The starting design is an 85-residue, three-helix minibinder that sits against a helical face of a MarR family transcriptional regulator from Rhodobacterales. All structures and binding effects here are computed, and none has been tested experimentally.

Target: MTNAHVQEIYDLHSRLGFRLTRLSNLMKARLDKILAPHGLSRLSWCALTGIGLQGITTPSQLADHIGITRQAVSRLLLQMRKNGLVEQSFDTSDGRARRLTLSTYGNEKLALCHPLVDENQQYFASKISQSELHQFNQTIDNLLDGETARLDEV

Starting binder: SSEEMSEEERKRFRKSAKKFAKKLKKLIKRYKKGEITKEEKIEQEKDLIFEFYEDNEDLIENYFPEEYKVYPPAYKKYKKRLKSS

A model of the two together, with the target as the first chain:
């Protein structure tokens, strides 16, 4: 091992973990700023699209979709119902099945905010070529290989 | 304040938003079934966004705060070219 490798380890700003955390936090901050005037968070946006676009109809499916705990989903859904974004109804004769749907207001927020969220993605993605973005996504997938832990937040 | 939608404007917006969500859901299902490529999904998604903005241009301009208003860059360019031709 050369002295150059040791010196690189000491440089905080060249460290992979620091750089990824900084990028993630900046992307999240921009998205939160875009969504806040609409009364949405990044998590509530993930729930809106999951329920409205991805065929998710139960809290368990939503937890799996977002990658957060069932307890975190329960808190999220409570707030979204209070804000008039989602409805939870009784859809089967067995009395225990609960189905999630978007309210009319939830559908409005989905339609209005979808291009705003796409713009946030394009803001960062446009800094590099499509080929570089593809390669970057492949690298991220390789780094995530074997990482399956659920988080309290994402 | 003076910047709330009328009942008719509200009804139109609700209908348009529901139509957008329904069409986008169908598009995603086709992609998941392998009926279209990722590139085709992205392009058709842009078409749905254009349709929604075109149908609601007046409401979005009137009721969406300027400092947080973001239009897809392609829609802004399309809108300008259409008016100049």
């Amino acid at each position: 091992m050369t002295n150059a490798h040791v010196q690189e380890i000491y440089d905080l700003h060249s460290r992979l973990g620091f750089r990824l955390t900084r990028l993630s936090n900046l992307m999240k901050a921009r998205l939160d700023k875009i969504l806040a005037p609409h009364g949405l968070s990044r998590l509530s946006w993930c729930a809106l699209t999951g329920i409205g676009l991805q065929g998710i109809t139960t809290p368990s499916q939503l937890a799996d979709h977002i990658g957060i705990t069932r307890q975190a989903v329960s808190r999220l859904l409570l707030q979204m119902r209070k804000n008039g974004l989602v409805e939870q109804s009784f859809d089967t004769s067995d009395g225990r099945a609960r189905r999630l749907t978007l309210s009319t207001y939830g559908n409005e927020k989905l339609a209005l905010c979808h291009p705003l969220v796409d713009e946030n993605q394009q803001y960062f993605a446009s800094k590099i070529s499509q080929s570089e973005l593809h390669q970057f996504n492949q690298t991220i997938d390789n780094l995530l290989d074997g990482e399956t832990a659920r988080l309290d937040e994402v | 304040s003076s910047e709330e939608m009328s009942e008719e404007e509200r009804k139109r917006f609700r209908k348009s938003a529901k139509k957008f969500a329904k069409k986008l859901k169908k598009l995603i299902k086709r992609y998941k079934k392998g009926e279209i490529t990722k590139e085709e999904k992205i392009e058709q998604e842009k078409d749905l966004i254009f349709e929604f903005y075109e149908d609601n241009e007046d409401l979005i301009e009137n009721y969406f705060p300027e400092e947080y208003k973001v239009y897809p860059p392609a829609y802004k360019k399309y809108k300008k070219r259409l008016k100049s031709s």

The binder's first helix runs from target Thr104 and Glu108 across to Leu53. Its second helix covers target Ala111 and Pro115, a loop meets target Leu112, and its third helix reaches target Leu116 and Glu119. Each new design mutates the baseline, the best binder so far.

The first design changes Arg10 to Asn and Ala21 to Tyr. Arg10 forms a salt bridge with target Glu108, while Ala21 grazes target Leu53, Asn107 and Leu110. Predicted binding goes down. No reliable pose emerges, so either the lost charge pair or crowding by tyrosine could be responsible.

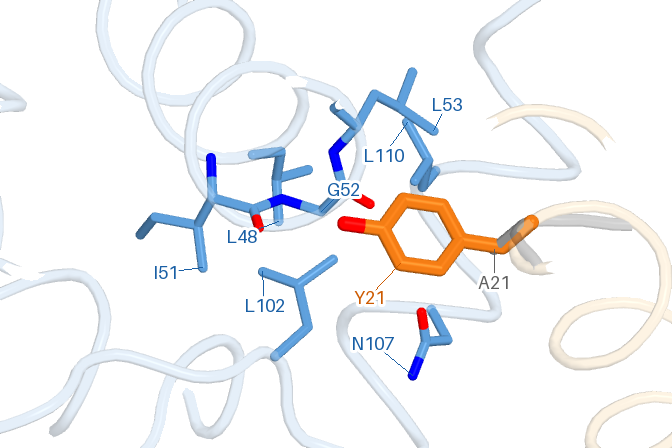
Ala21 to Tyr, overlaid on the earlier pose near target Leu53, Asn107 and Leu110, with the old side chain gray, the new orange and target residues blue. Dashes in these pictures mark polar contacts in a single prediction; only those that persist from model to model count as bonds in the text.

Next come Lys46 to Phe, Tyr71 to Leu and Ala74 to Tyr, at positions with no stable target contact. Together they are predicted to improve binding, and all enter the baseline. Leu71 takes over from binder Pro72 against target Pro115, Tyr74 meets target Glu119 and Gln122, and binder Glu67 gains a hydrogen bond to target His38. Phe46 remains unengaged, suggesting that the benefit comes from a better seated third helix.

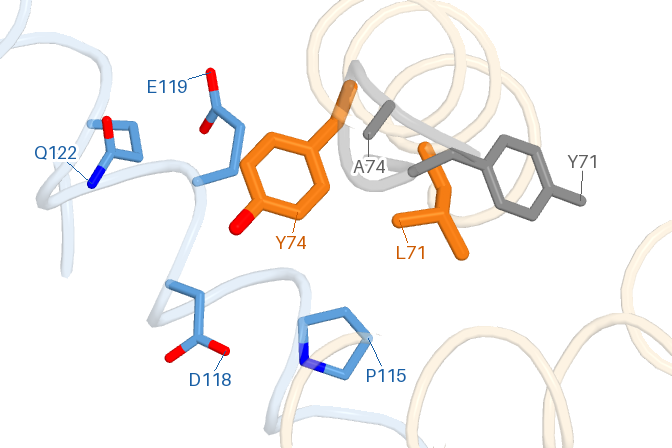
Ala74 to Tyr and Tyr71 to Leu in the new pose, near target Pro115, Glu119 and Gln122.

Glu45 to His alters a residue now lacking a steady partner, and Tyr74 to Asn removes the ring against target Glu119 and Gln122. When modeled, the pair appears to impair binding severely. The binder's placement becomes uncertain, perhaps because asparagine covers much less surface than tyrosine.

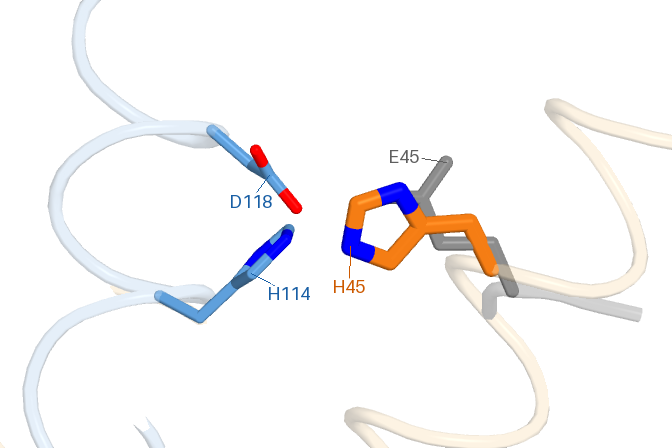
Glu45 to His, overlaid on the earlier pose near target His114 and Asp118.

Another design combines Phe20 to Ala, Ile28 to Asn and Ile60 to Glu. Phe20 rests on target Ala111 and His114, Ile28 touches target Leu53, and Ile60 has no regular partner. The predicted effect is strongly unfavorable, with no dependable pose. Stripping two hydrophobic contacts from the first helix is a likely cause.

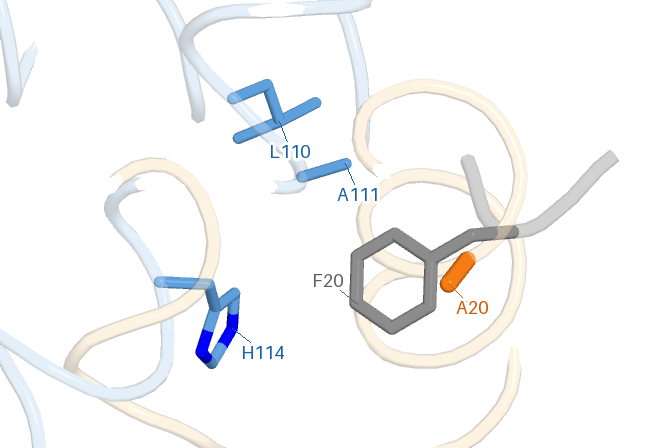
Phe20 to Ala, overlaid on the earlier pose near target Leu110, Ala111 and His114.

Ala17 to Asn and Ala21 to Lys replace methyl groups beside target Glu108 and Asn107, respectively. With these built in, the target is expected to find the binder a far looser partner. No clear arrangement emerges, possibly because longer side chains keep the first helix from lying close.

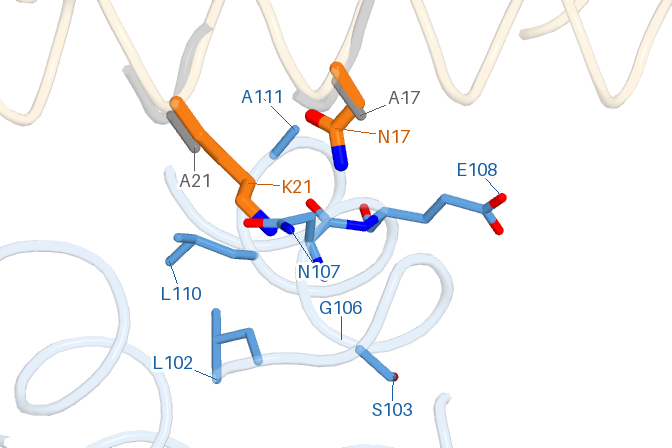
Ala17 to Asn and Ala21 to Lys, overlaid on the earlier pose near target Asn107 and Glu108.

Phe13 to Leu changes a contact with target Glu108, while Glu67 to Arg changes one with target His38 and Leu116. Computed binding goes down. Leu13 still touches Glu108 and Arg67 still hydrogen bonds to His38, but the arginine leaves Leu116, and binder Val70 leaves target Glu119. Looser third-helix packing may be the cost.

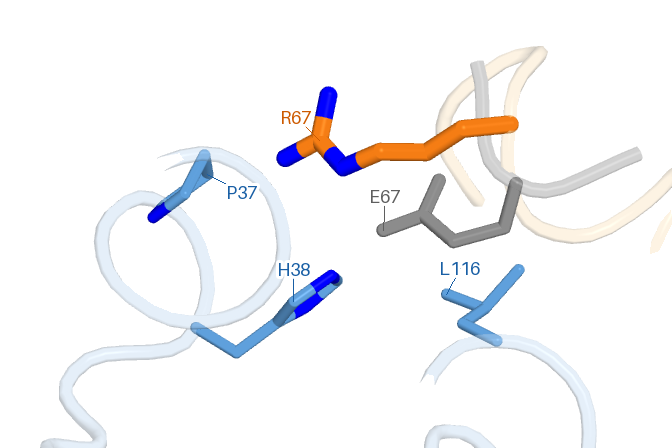
Glu67 to Arg beside target Pro37, His38 and Leu116.

Now consider Tyr53 to Phe with Arg81 to Lys. Binder Tyr53 touches target Pro115 and hydrogen bonds to the backbone of target Leu112, while Arg81 hydrogen bonds to target Gln122. The pair is predicted to improve binding greatly and joins the baseline. Both hydrogen bonds disappear, but Phe53 nestles against Leu112 and Pro115, and a shift brings binder Phe20 onto target Leu110. Lys81 has no lasting contact, so the likelier explanation is that this nonpolar patch prefers a ring without a hydroxyl.

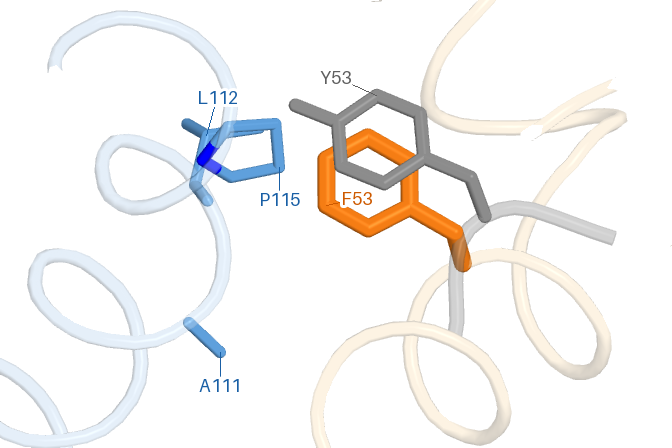
Tyr53 to Phe beside target Ala111, Leu112 and Pro115.

Ala17 to Tyr enlarges the residue facing target Glu108, and Phe20 to Leu shrinks the one on target Leu110 and Ala111. In the model, this appears to weaken binding sharply. Tyr17 reaches target Asn107, Glu108 and Ala111, but Leu20 only brushes Ala111, and binder Leu24 loses target Gly52. The added ring apparently cannot compensate for packing lost nearby.

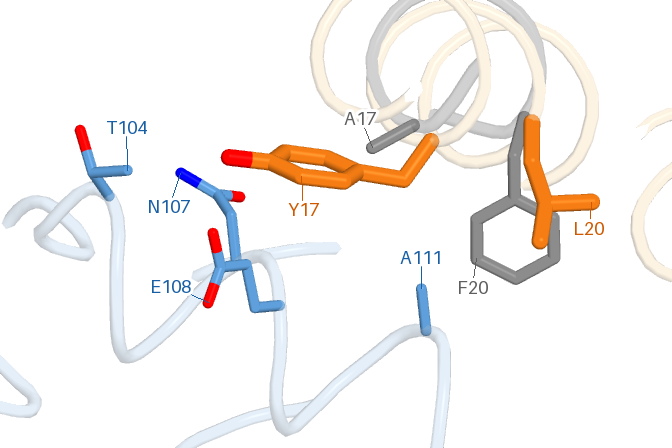
Ala17 to Tyr and Phe20 to Leu in the new pose, near target Asn107, Glu108 and Ala111.

The next design makes Ala17 to Leu, Leu24 to Arg and Ile28 to Thr. Ala17 meets target Glu108, while the other two cover target Gly52, Leu53 and Gly55. The computed effect is very unfavorable, and no pose is convincing. Putting charge and polarity against a leucine is plausibly costly, as is extra bulk at binder position 17.

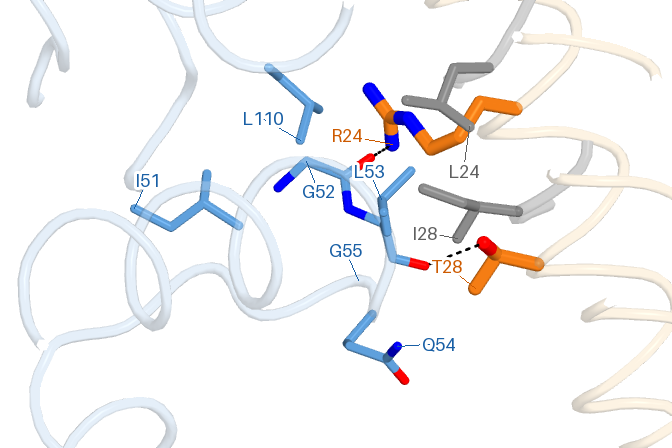
Leu24 to Arg and Ile28 to Thr beside target Gly52, Leu53 and Gly55.

Ala21 to Trp, Ile28 to Glu and Glu67 to Phe alter contacts with target Asn107, Leu53 and His38, respectively. So modified, the binder is predicted to be a much looser partner. It docks differently, with Trp21 on target Ile34 and Leu116, Phe67 on target His114, and Glu28 disengaged. The original fit presumably cannot accommodate this combination.

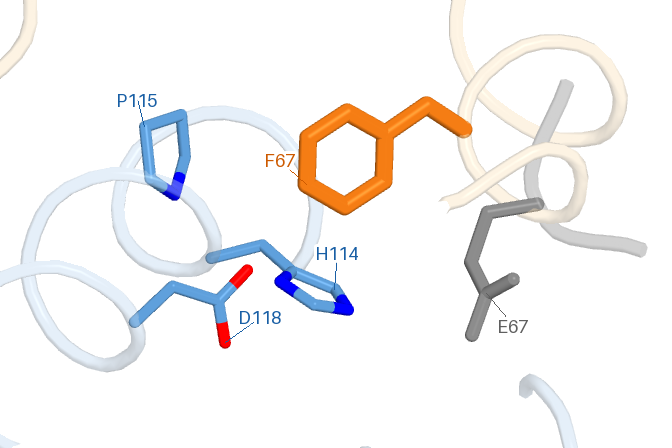
Glu67 to Phe in the new pose, near target His114, Pro115 and Asp118.

Ala17 to Glu, facing target Glu108, comes with Phe64 to Trp, in the loop against target His38 and Leu112. Predicted binding drops steeply, leaving no trustworthy pose. Repulsion between the glutamates could explain this, as could an oversized ring in the loop.

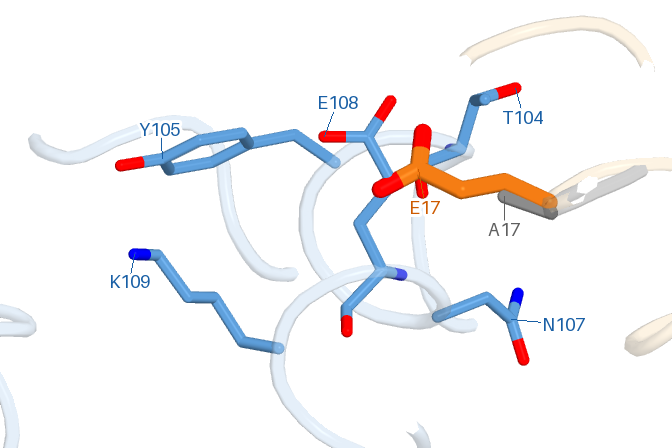
Ala17 to Glu, overlaid on the earlier pose near target Thr104, Asn107 and Glu108.

Phe53 to Tyr restores the hydroxyl beside target Leu112 and Pro115, while Glu67 to Asp shortens the side chain on target His38 and Leu116. The pair is expected to impair binding greatly. Asp67 keeps both partners, but Tyr53 disengages and the pose shifts. This supports the idea that the hydroxyl is unwelcome, though it is never tested alone.

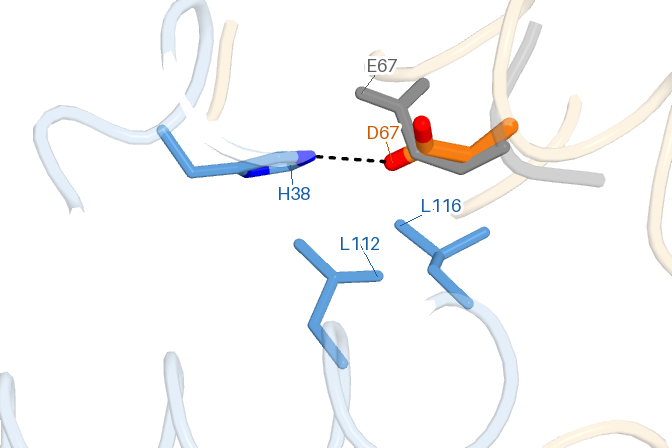
Glu67 to Asp beside target His38, Leu112 and Leu116.

Ile28 to Gln, Phe52 to Leu and Phe53 to Ser arrive together. Ile28 contacts target Leu53 and Gly55, and the two rings cover target Ala111, Leu112 and Pro115. Modeling suggests badly weakened binding, with no settled placement. Losing so much hydrophobic surface is the likely reason.

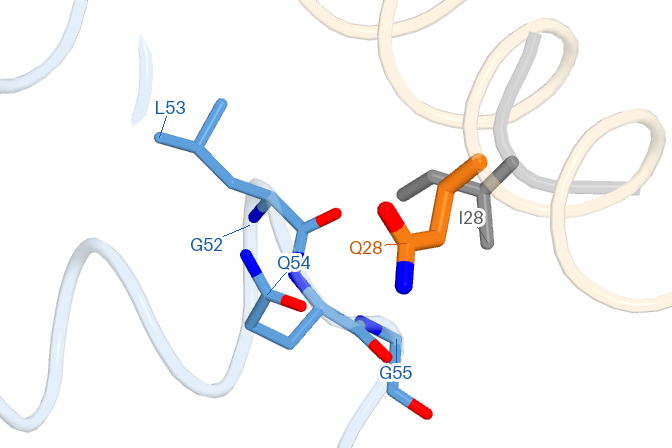
Ile28 to Gln, overlaid on the earlier pose near target Leu53 and Gly55.

Phe20 to Trp enlarges the ring on target Leu110 and Ala111, and Ala21 to Leu adds bulk beside target Asn107. The predicted effect is unfavorable. Trp20 adds target His114 and Leu21 moves to target Leu53, but binder Leu24 and Ile28 lose target Gly52 and Gly55. The larger residues may lever the helix out of position.

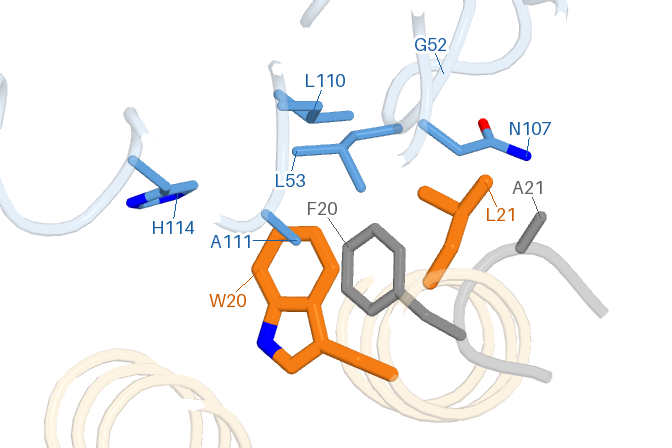
Phe20 to Trp and Ala21 to Leu beside target Leu53, Leu110 and His114.

Ala17 to His and Phe20 to Met revisit the contacts with target Glu108, Leu110 and Ala111. The target is expected to hold this design far more loosely. Neither new residue keeps a stable contact, and the pose shifts, suggesting that a small side chain and a flat ring seat this helix better.

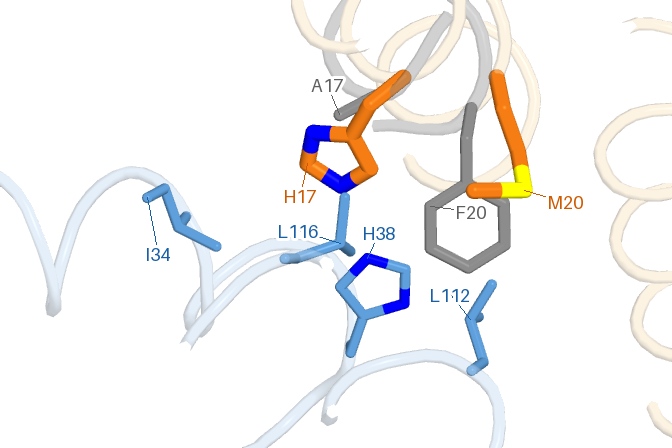
Ala17 to His and Phe20 to Met in the new pose, with target Ile34, His38, Leu112 and Leu116.

Next are Glu45 to Phe, Phe64 to Ala and Tyr74 to His. Glu45 now touches target Leu53, Phe64 covers target His38 and Leu112, and Tyr74 skims target Asp118 and Gln122. Computed binding falls sharply. Phe45 spreads over target Leu53, Leu110 and His114, and His74 hydrogen bonds to Asp118, but Ala64 loses contact. The missing loop anchor may outweigh those gains.

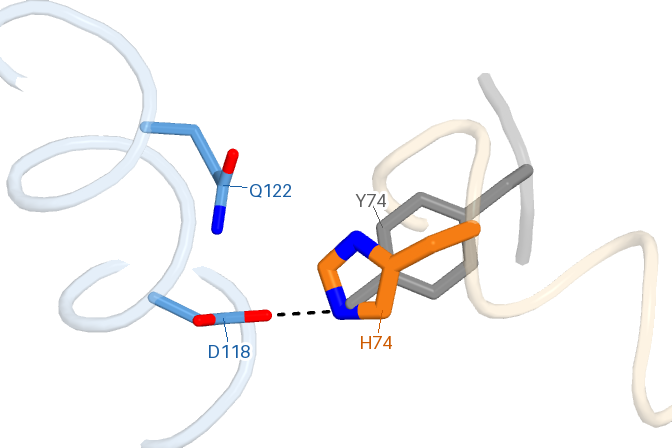
Tyr74 to His beside target Asp118 and Gln122.

Another combination is Ile28 to Met, Ile49 to Ala and Tyr74 to Phe. Ile28 meets target Leu53 and Gly55, Ile49 spans target Ala111, His114 and Pro115, and Tyr74 grazes target Asp118 and Gln122. These mutations are predicted to impair binding. In a shifted pose Phe74 engages more fully, but Ala49 retains only Pro115 and Met28 makes just glancing contact. Better packing at the edge seems not to repay losses at the center.

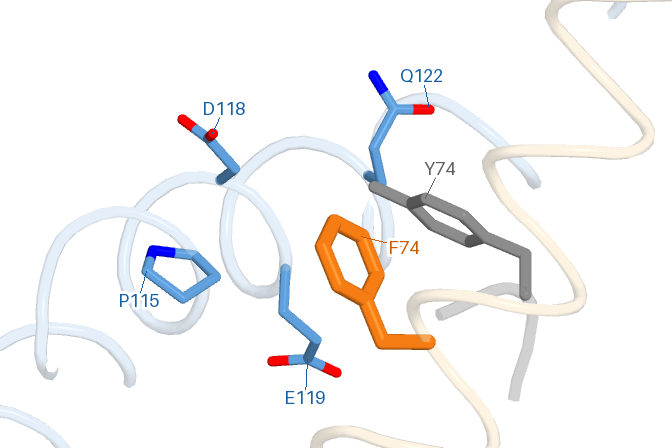
Tyr74 to Phe in the new pose, near target Asp118, Glu119 and Gln122.

Ala21 to Gly trims the residue against target Asn107, and Glu45 to Phe replaces the acid against target Leu53. When modeled, the pair appears to enhance binding, and both are kept. Gly21 scarcely reaches Asn107, while Phe45 bridges target Leu53 and His114. A ring plausibly suits that surface better than a charge, which would point to its companion mutations as the cause of the earlier loss, though glycine may also contribute here.

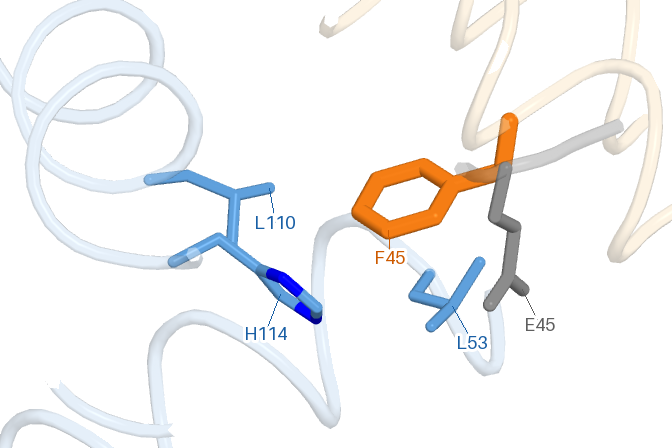
Glu45 to Phe beside target Leu53, Leu110 and His114.

That design is the best overall, with a confidently modeled interface and far better predicted binding than the start. It carries Ala21 to Gly, Glu45 to Phe, Lys46 to Phe, Tyr53 to Phe, Tyr71 to Leu, Ala74 to Tyr and Arg81 to Lys.

Final binder: SSEEMSEEERKRFRKSAKKFGKKLKKLIKRYKKGEITKEEKIEQFFDLIFEFFEDNEDLIENYFPEEYKVLPPYYKKYKKKLKSS

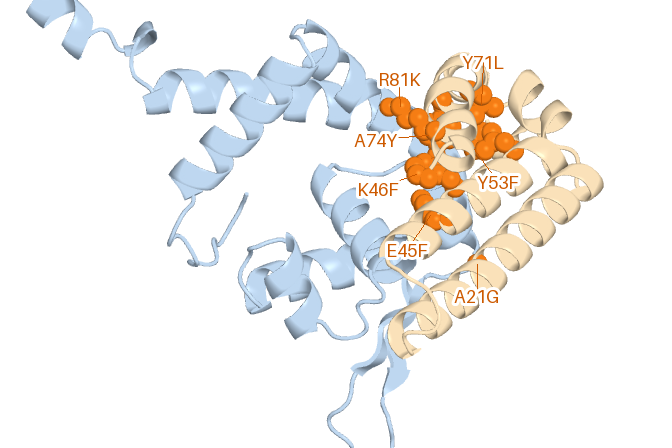
The final complex, with the target pale blue, the binder pale orange and side chains that differ from the start as orange spheres.

The predictions favor a broad hydrophobic cover over target Leu110, Ala111, Leu112 and Pro115, supplied by binder Phe20, Ile49, Phe52, Phe53 and Leu71. On one flank, they favor nonpolar side chains at binder positions 24, 28 and 45, around target Gly52 and Leu53. On the other, they favor binder Phe64 and Glu67 against target His38. Polar contacts line the rim, where binder Lys32 and Lys41 hydrogen bond to the target backbone, and binder Tyr74, Lys77 and Tyr78 gather around target Asp118.

Because the mutations come in groups, rules for single positions remain inferences. Still, the predictions favor keeping binder positions 17 and 21 small, and avoiding polar replacements at 24 and 28, a hydroxyl at 53, or any resizing of the rings at 20 and 64.